Interviewer: The target is a DUF1059 domain-containing protein from a Xanthomonadales bacterium.

Target sequence: MKSMTCRDLGGACDLAFTGERFEEIEAQSKAHGMDMFRAQDPAHLQAMSAMRKLMENPEQMAEWYEGKRREFEAL

Starting nanobody: QVQLQESGGGLVQAGGSLRLSCAVSGIPIWKAVMYWYRQAPGKQRELVAIIISEILKIYADSAKGRFTISRDNTKNTVYLQMDNLKPEDTAVYYCNALYSGTRYWGQGTQVTVSS

Folding the sequences together gives this model.
């Protein structure tokens, strides 16, 4: 069972996501992000905006994702 | 070692459809980011589509609404379904994998769309 936080994935807090596969981490992170968007949490909105700018290029988004998968696999 | 083999290209009339396949060996495609690129004669290679995960797929503007990227993890194969083909889609189509920081390329498959 491996752990990564919201902040590890470009978010704004230390909420931990756990799983044996990176896809489980991805799903938890997405669900948390949706909750923060619905709540209009300022810190998470700011993090989402910064992340959106980084990912305006599709190939940059893909490389970022693959990098996070590598971090997960190394844990 | 890692190999990517494209297939499914050919000659097709405008408005027709083709499904390209990229059979992958040496890496599990569900741990990779998989790409389709194309290159027409005399032009730079351009991105067509990316499948990042089951919930994250990205398409170039030229492909949106007409092309669909998908994968079958049990066959370790990525697909590009191309519908409503146009002569400007004529190109060599390449699949590409990003896995553990390394990019791997296939040899390409020719798609020719006649008017």
């Amino acid at each position: 069972m491996k752990s990564m936080t919201c902040r590890d994935l470009g978010g704004a807090c230390d909420l931990a996501f756990t799983g044996e596969r990176f896809e489980e981490i991805e799903a938890q992170s997405k669900a948390h992000g949706m909750d923060m968007f619905r709540a209009q949490d300022p810190a998470h909105l700011q993090a989402m905006s910064a992340m959106r700018k980084l990912m305006e290029n599709p190939e940059q988004m893909a490389e970022w994702y693959e990098g996070k998968r590598r971090e997960f696999e190394a844990l | 070692q890692v190999q990517l083999q494209e297939s499914g290209g050919g000659l097709v009339q405008a408005g027709g459809s083709l499904r390209l396949s990229c059979a992958v060996s040496g890496i599990p495609i569900w741990k990779a980011v998989m790409y389709w690129y194309r290159q027409a004669p005399g032009k730079q290679r351009e991105l067509v589509a990316i499948i990042i995960s089951e919930i994250l797929k990205i398409y170039a503007d030229s492909a949106k609404g007409r092309f669909t990227i998908s994968r079958d993890n049990t066959k370790n194969t990525v697909y590009l379904q191309m519908d409503n083909l146009k002569p400007e889609d004529t190109a060599v189509y390449y699949c590409n994998a990003l896995y553990s920081g390394t990019r791997y390329w296939g040899q390409g498959t020719q798609v020719t769309v006649s008017s």

Designer: All structures and binding outcomes here are computed predictions, and none has been measured.

Interviewer: Numbering sequentially along each chain, what does L98N do in the nanobody's CDR3?

Designer: It is predicted to bind worse. L98 rests against the target's E63 and E66, whereas the mutant has no reliable placement. Leucine probably covers the carbon stems of those glutamates better than polar asparagine can.

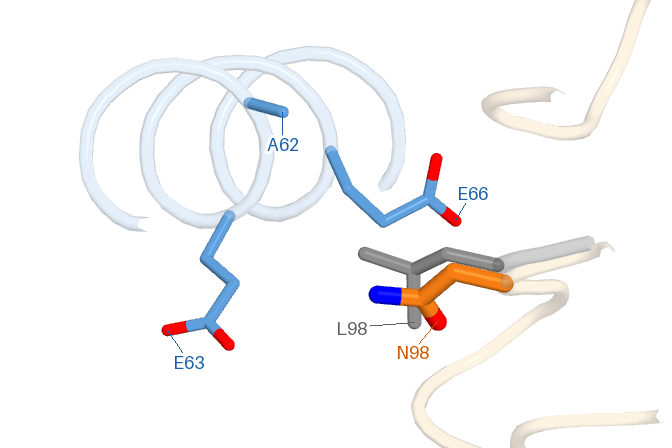
L98N near target A62, E63 and E66, with old side chains gray, new ones orange and target residues blue. Dashes in these pictures mark polar contacts in a single prediction; the description keeps to bonds found in a majority of the models.

Interviewer: What about I52V with I55P in CDR2?

Designer: Predicted binding is far worse. I52 lies against the target's M61, A62 and Y65, and I55 against its E26. The new complex is uncertain, but valine may underfill the space, or proline may distort the loop.

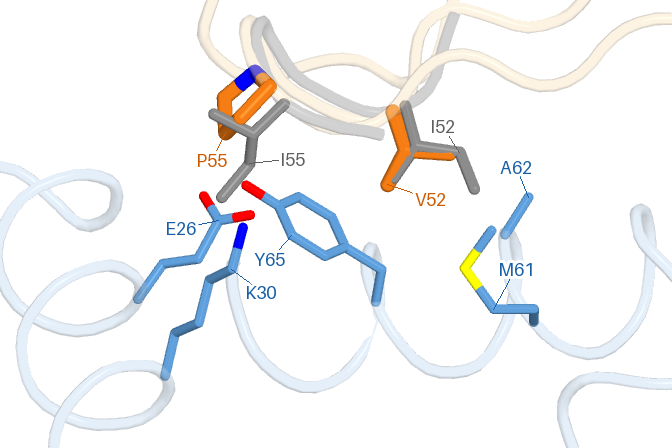
I52V and I55P with target E26, K30, M61, A62 and Y65.

Interviewer: And Y35F in CDR1 with R103V in CDR3?

Designer: This design is also predicted to bind far worse, with no dependable arrangement. Y35, which touches target A62, loses its hydroxyl, and valine cannot reproduce R103's salt bridge to target E63. Either loss could matter.

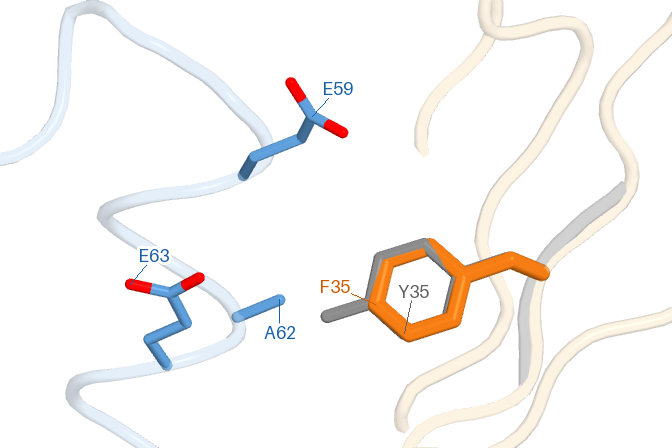
Y35F, overlaid on the parent pose, near target E59, A62 and E63.

Interviewer: How do I50F and I58L fare in CDR2?

Designer: Far worse, by prediction. I50 fits against the target's P58, E59 and A62, and I58 against its P58 and M61. Both replacements stay hydrophobic, so shape may be the problem, though the mutant's placement is too uncertain to tell.

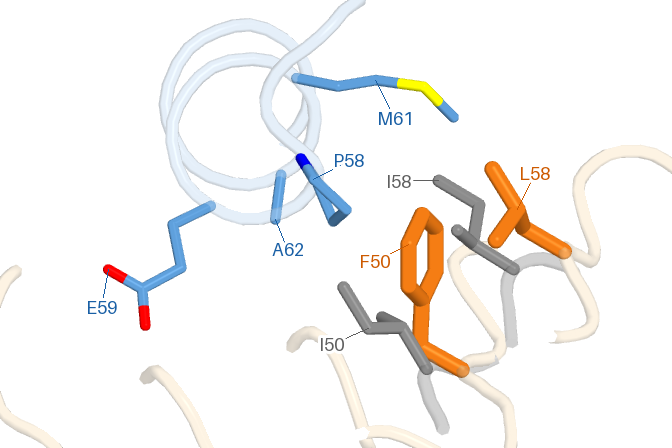
I50F and I58L beside target P58, E59, M61 and A62.

Interviewer: What happens with W30D in CDR1?

Designer: It is predicted to bind better and becomes the parent sequence. W30 makes a backbone hydrogen bond to target R69, while D30 only grazes the target's E23 and R69. Those contacts don't explain the gain, though a negative charge near R69 might help.

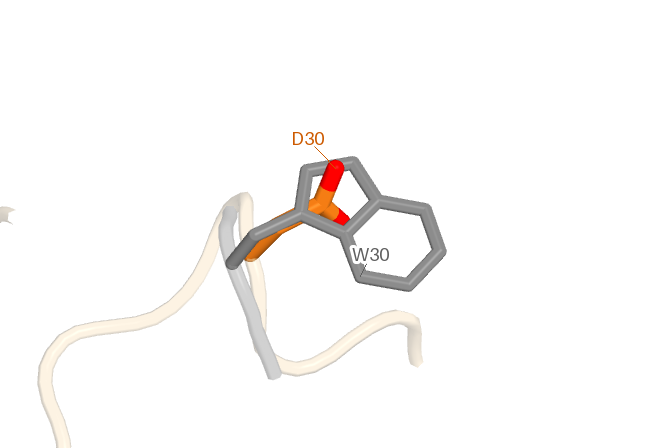
W30D, with no target residue close enough to draw.

Interviewer: What if I50R and Y99M are added?

Designer: The design is expected to bind far worse, and no clear complex emerges. Arginine puts a long, charged side chain where I50 meets the target's nonpolar P58 and A62. Y99, in CDR3, only brushes target E66, so I suspect I50R, without being able to separate them.

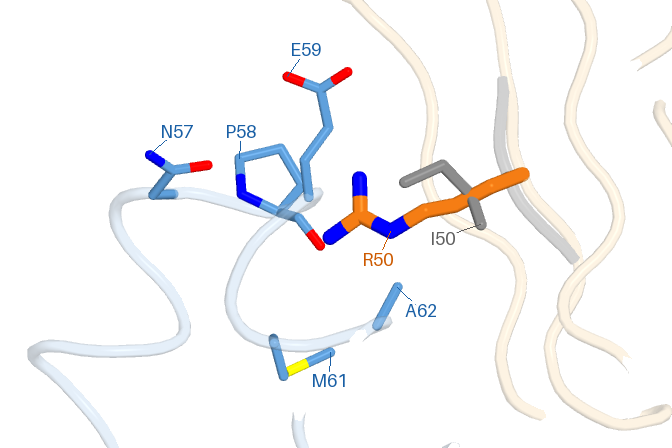
I50R, overlaid on the parent pose, near target N57, P58, E59, M61 and A62.

Interviewer: And V33F in CDR1 with I50L?

Designer: Again predicted binding is far worse, without a trustworthy pose. V33 sits against target E66, where a ring may not fit, and leucine shifts the branching that I50 presents to target P58 and A62.

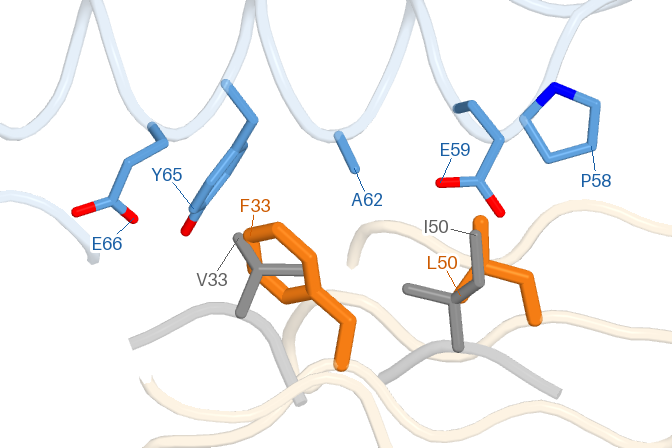
V33F and I50L among target P58, E59, A62, Y65 and E66.

Interviewer: How about Y35M with L98V?

Designer: That pair is predicted to bind far worse and has no convincing placement. It removes the ring against target A62 and shortens the side chain against target E63 and E66, plausibly loosening the fit along that helix.

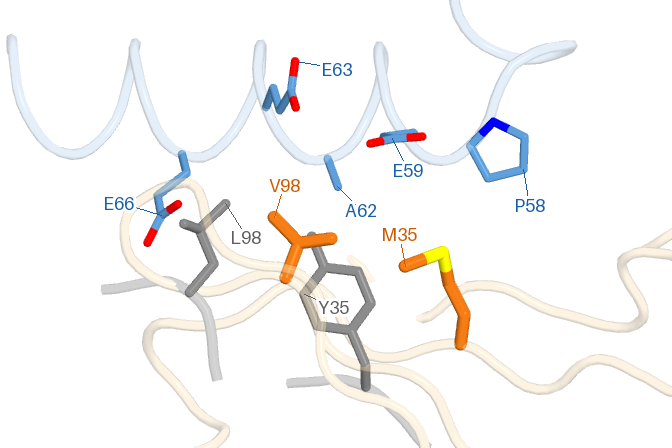
L98V and Y35M beside target P58, E59, A62, E63 and E66.

Interviewer: What do V33P and L98I do together?

Designer: They give far worse predicted binding, with unresolved contacts. Both original residues touch target E66. Proline removes a backbone hydrogen-bond donor, and isoleucine branches closer to the backbone than leucine, so either might disturb that shared contact.

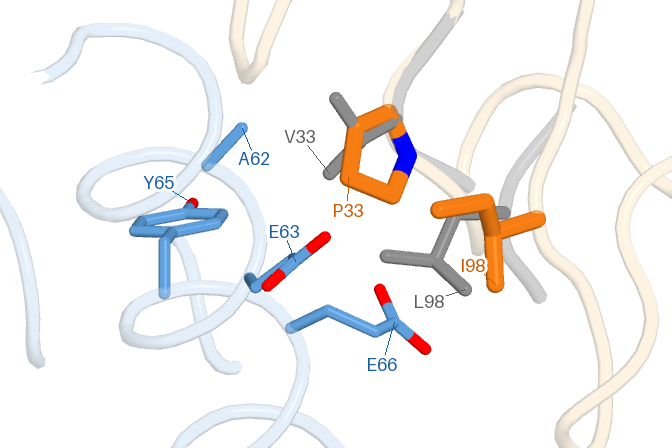
V33P and L98I near target A62, E63, Y65 and E66.

Interviewer: What about I55V with I58M?

Designer: The design is predicted to bind worse. M58 still meets target P58 and M61, and framework L47 gains contact with target E59. But V55 loses its hold on target E26, and the binder's S53 loses both its hydrogen bond to E26 and its contact with target Y65. That loosening of CDR2 may be the cost.

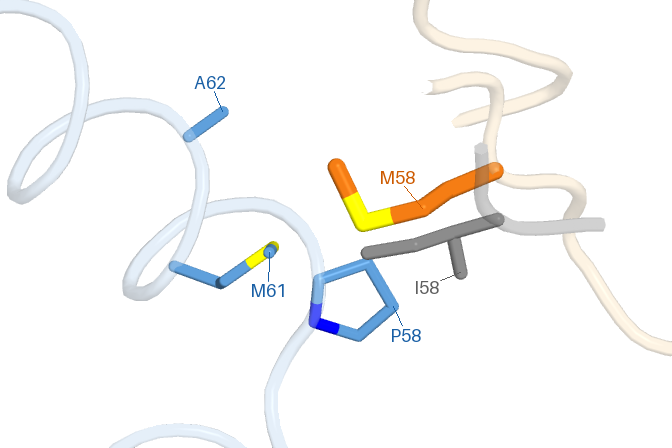
I58M against target P58, M61 and A62.

Interviewer: What does D30K do?

Designer: Predicted binding gets worse. Like aspartate, lysine scarcely reaches target E23 and R69, so contacts offer no explanation. A preference for negative charge near R69 would fit all three residues tried here.

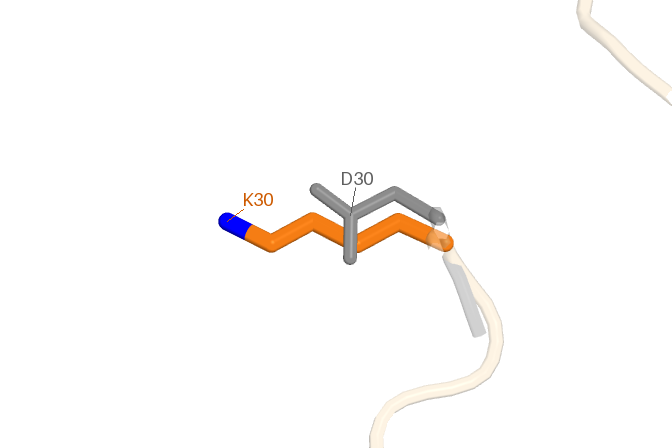
D30K, with no target residue near enough to show.

Interviewer: And I52L with S100Q in CDR3?

Designer: This design is predicted to bind better and is the new parent sequence. L52 keeps the contacts with target A62 and Y65, and Q100 keeps the backbone hydrogen bond to target E66. The binder's L56 gains contact with Y65 as S53 loses it, and I50 leaves target E59. Subtle repacking may help, but neither mutation can take the credit alone.

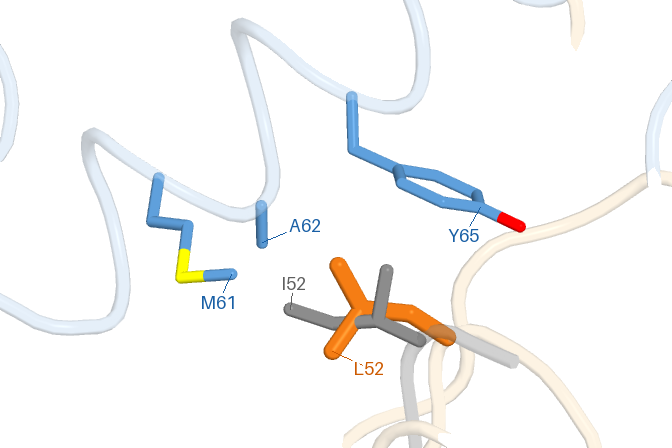
I52L beside target M61, A62 and Y65.

Interviewer: How do S53T in CDR2 and G101A in CDR3 fare?

Designer: Binding is expected to be far worse. T53 leans on target Y65 instead of hydrogen-bonding to target E26, and the binder's I55 loses E26 too, although I58 gains target M61. A101, like glycine, only skims target E66 and R70. Losing the grip on E26 seems the likelier cause.

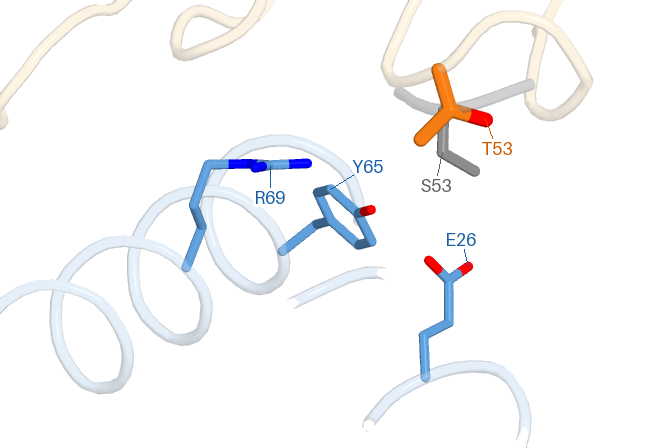
S53T near target E26, Y65 and R69.

Interviewer: What about Y35N with G101L?

Designer: It is predicted to bind worse. L101 adds a backbone hydrogen bond to target E66 and contact with target R70, and D30 gains a backbone hydrogen bond to target R69. Yet N35 no longer reaches target A62, and losing the ring's coverage may outweigh those additions.

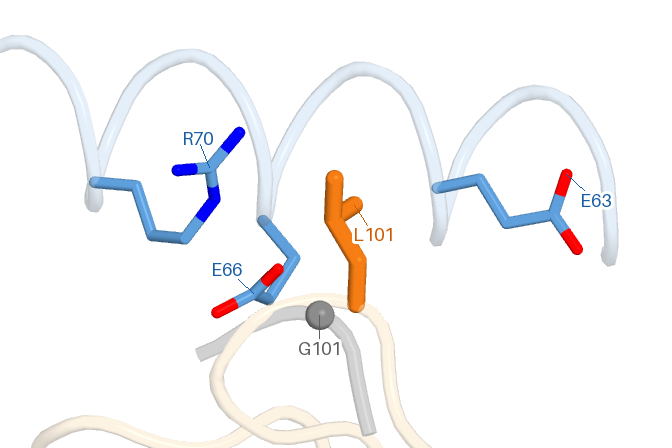
G101L beside target E63, E66 and R70.

Interviewer: And R103E alone?

Designer: The prediction is far worse binding, with no credible pose. The salt bridge partner of target E63 becomes another negative charge, which probably repels this glutamate-rich helix.

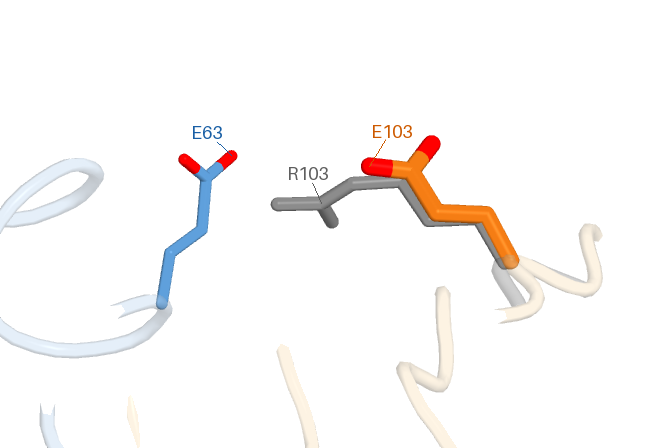
R103E, overlaid on the parent pose, near target E63.

Interviewer: What does I58V do?

Designer: Predicted binding is about the same, so the parent sequence stays. Valine still touches target P58, although the binder's L56 loses target M61. A smaller hydrophobic side chain seems sufficient here.

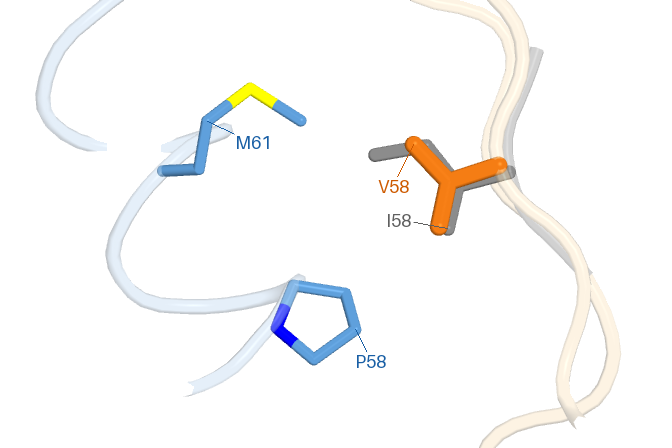
I58V near target P58 and M61.

Interviewer: How about K31R in CDR1 with Q100R?

Designer: Predicted binding hardly changes, and neither is kept. K31's salt bridge to target E73 gives way to glancing contacts with target R69 and E73. R100 retains the backbone hydrogen bond to target E66, and the binder's G101 adds another, so gain and loss may cancel.

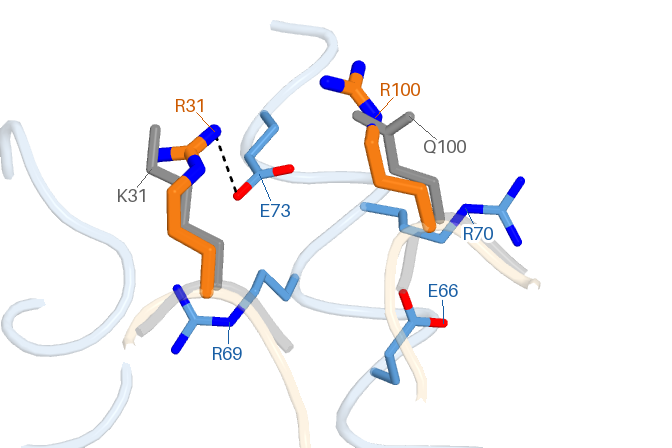
Q100R and K31R with target E66, R69, R70 and E73.

Interviewer: And K31R with L98R?

Designer: This pairing is predicted to bind worse. R31 again gives up the salt bridge to target E73. R98 forms salt bridges with target E59 and E63, and R103 gains one with E59. However, the binder's V33, Y35 and Y37 lose their packing against target E66, A62 and E59, respectively. The new charge pairs apparently don't make up for the close fit.

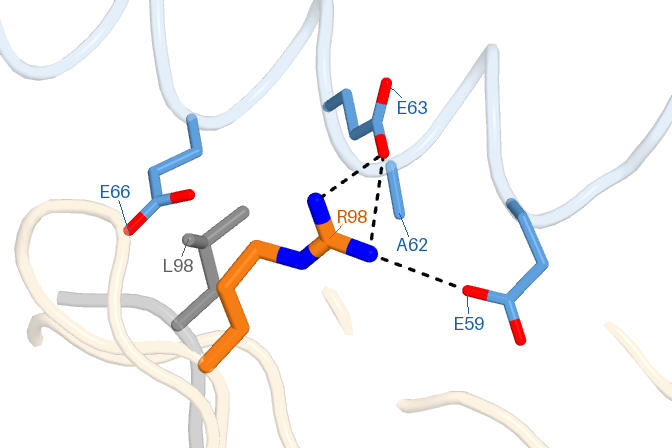
L98R among target E59, A62, E63 and E66.

Interviewer: What happens with L52M and I58F?

Designer: The design is predicted to bind better and becomes the parent sequence. M52 reaches target M61 as well as A62 and Y65, while F58 keeps the contact with target P58. Flexible methionine may fill this hydrophobic patch more fully, and aromatic rings often suit proline, but their contributions aren't separated.

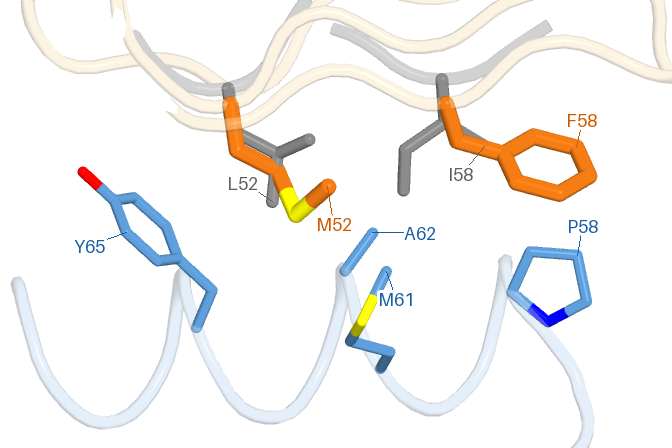
L52M and I58F against target P58, M61, A62 and Y65.

Interviewer: Which design is best overall?

Designer: That one, carrying W30D, I52M, I58F and S100Q relative to the start. It is predicted to bind far better than the starting nanobody, with a confidently modelled interface.

Its sequence: QVQLQESGGGLVQAGGSLRLSCAVSGIPIDKAVMYWYRQAPGKQRELVAIIMSEILKFYADSAKGRFTISRDNTKNTVYLQMDNLKPEDTAVYYCNALYQGTRYWGQGTQVTVSS

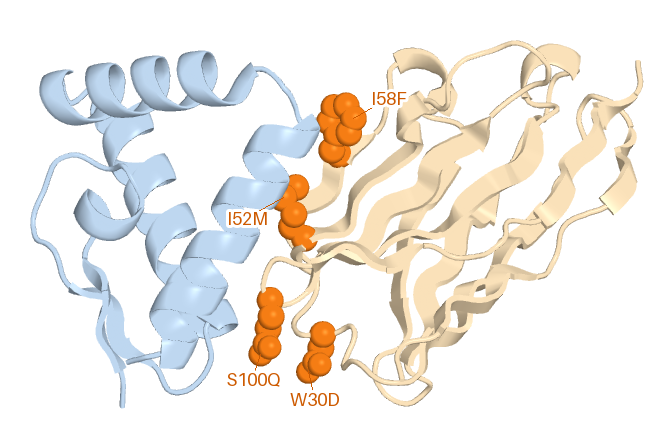
The whole final complex, target pale blue and binder pale orange, with side chains that differ from the start as orange spheres.

Interviewer: So what does this target want from a binder?

Designer: The predictions favor well-fitted hydrophobic cover over the target's P58, M61, A62 and Y65, supplied by the binder's Y35, L47, I50, M52, L56 and F58. They also favor V33 and L98 lying against the target's glutamate stems, V33 at E66 and L98 at E63 and E66.

Polar contacts surround that patch: binder R103 pairs with target E63, K31 with E73, Y37 with E59, and S53 with E26, supported by I55. Position 100 bonds to target E66 through its backbone, so its side chain seems freer. Position 58 accepts several hydrophobic shapes, and aspartate does best of those tried at 30.

The predictions argue against asparagine at 98, glutamate at 103, lysine at 30, and trading close packing for extra salt bridges. Every design that changes V33, Y35, I50, S53 or I55 is also predicted to bind worse, though always with a second mutation present.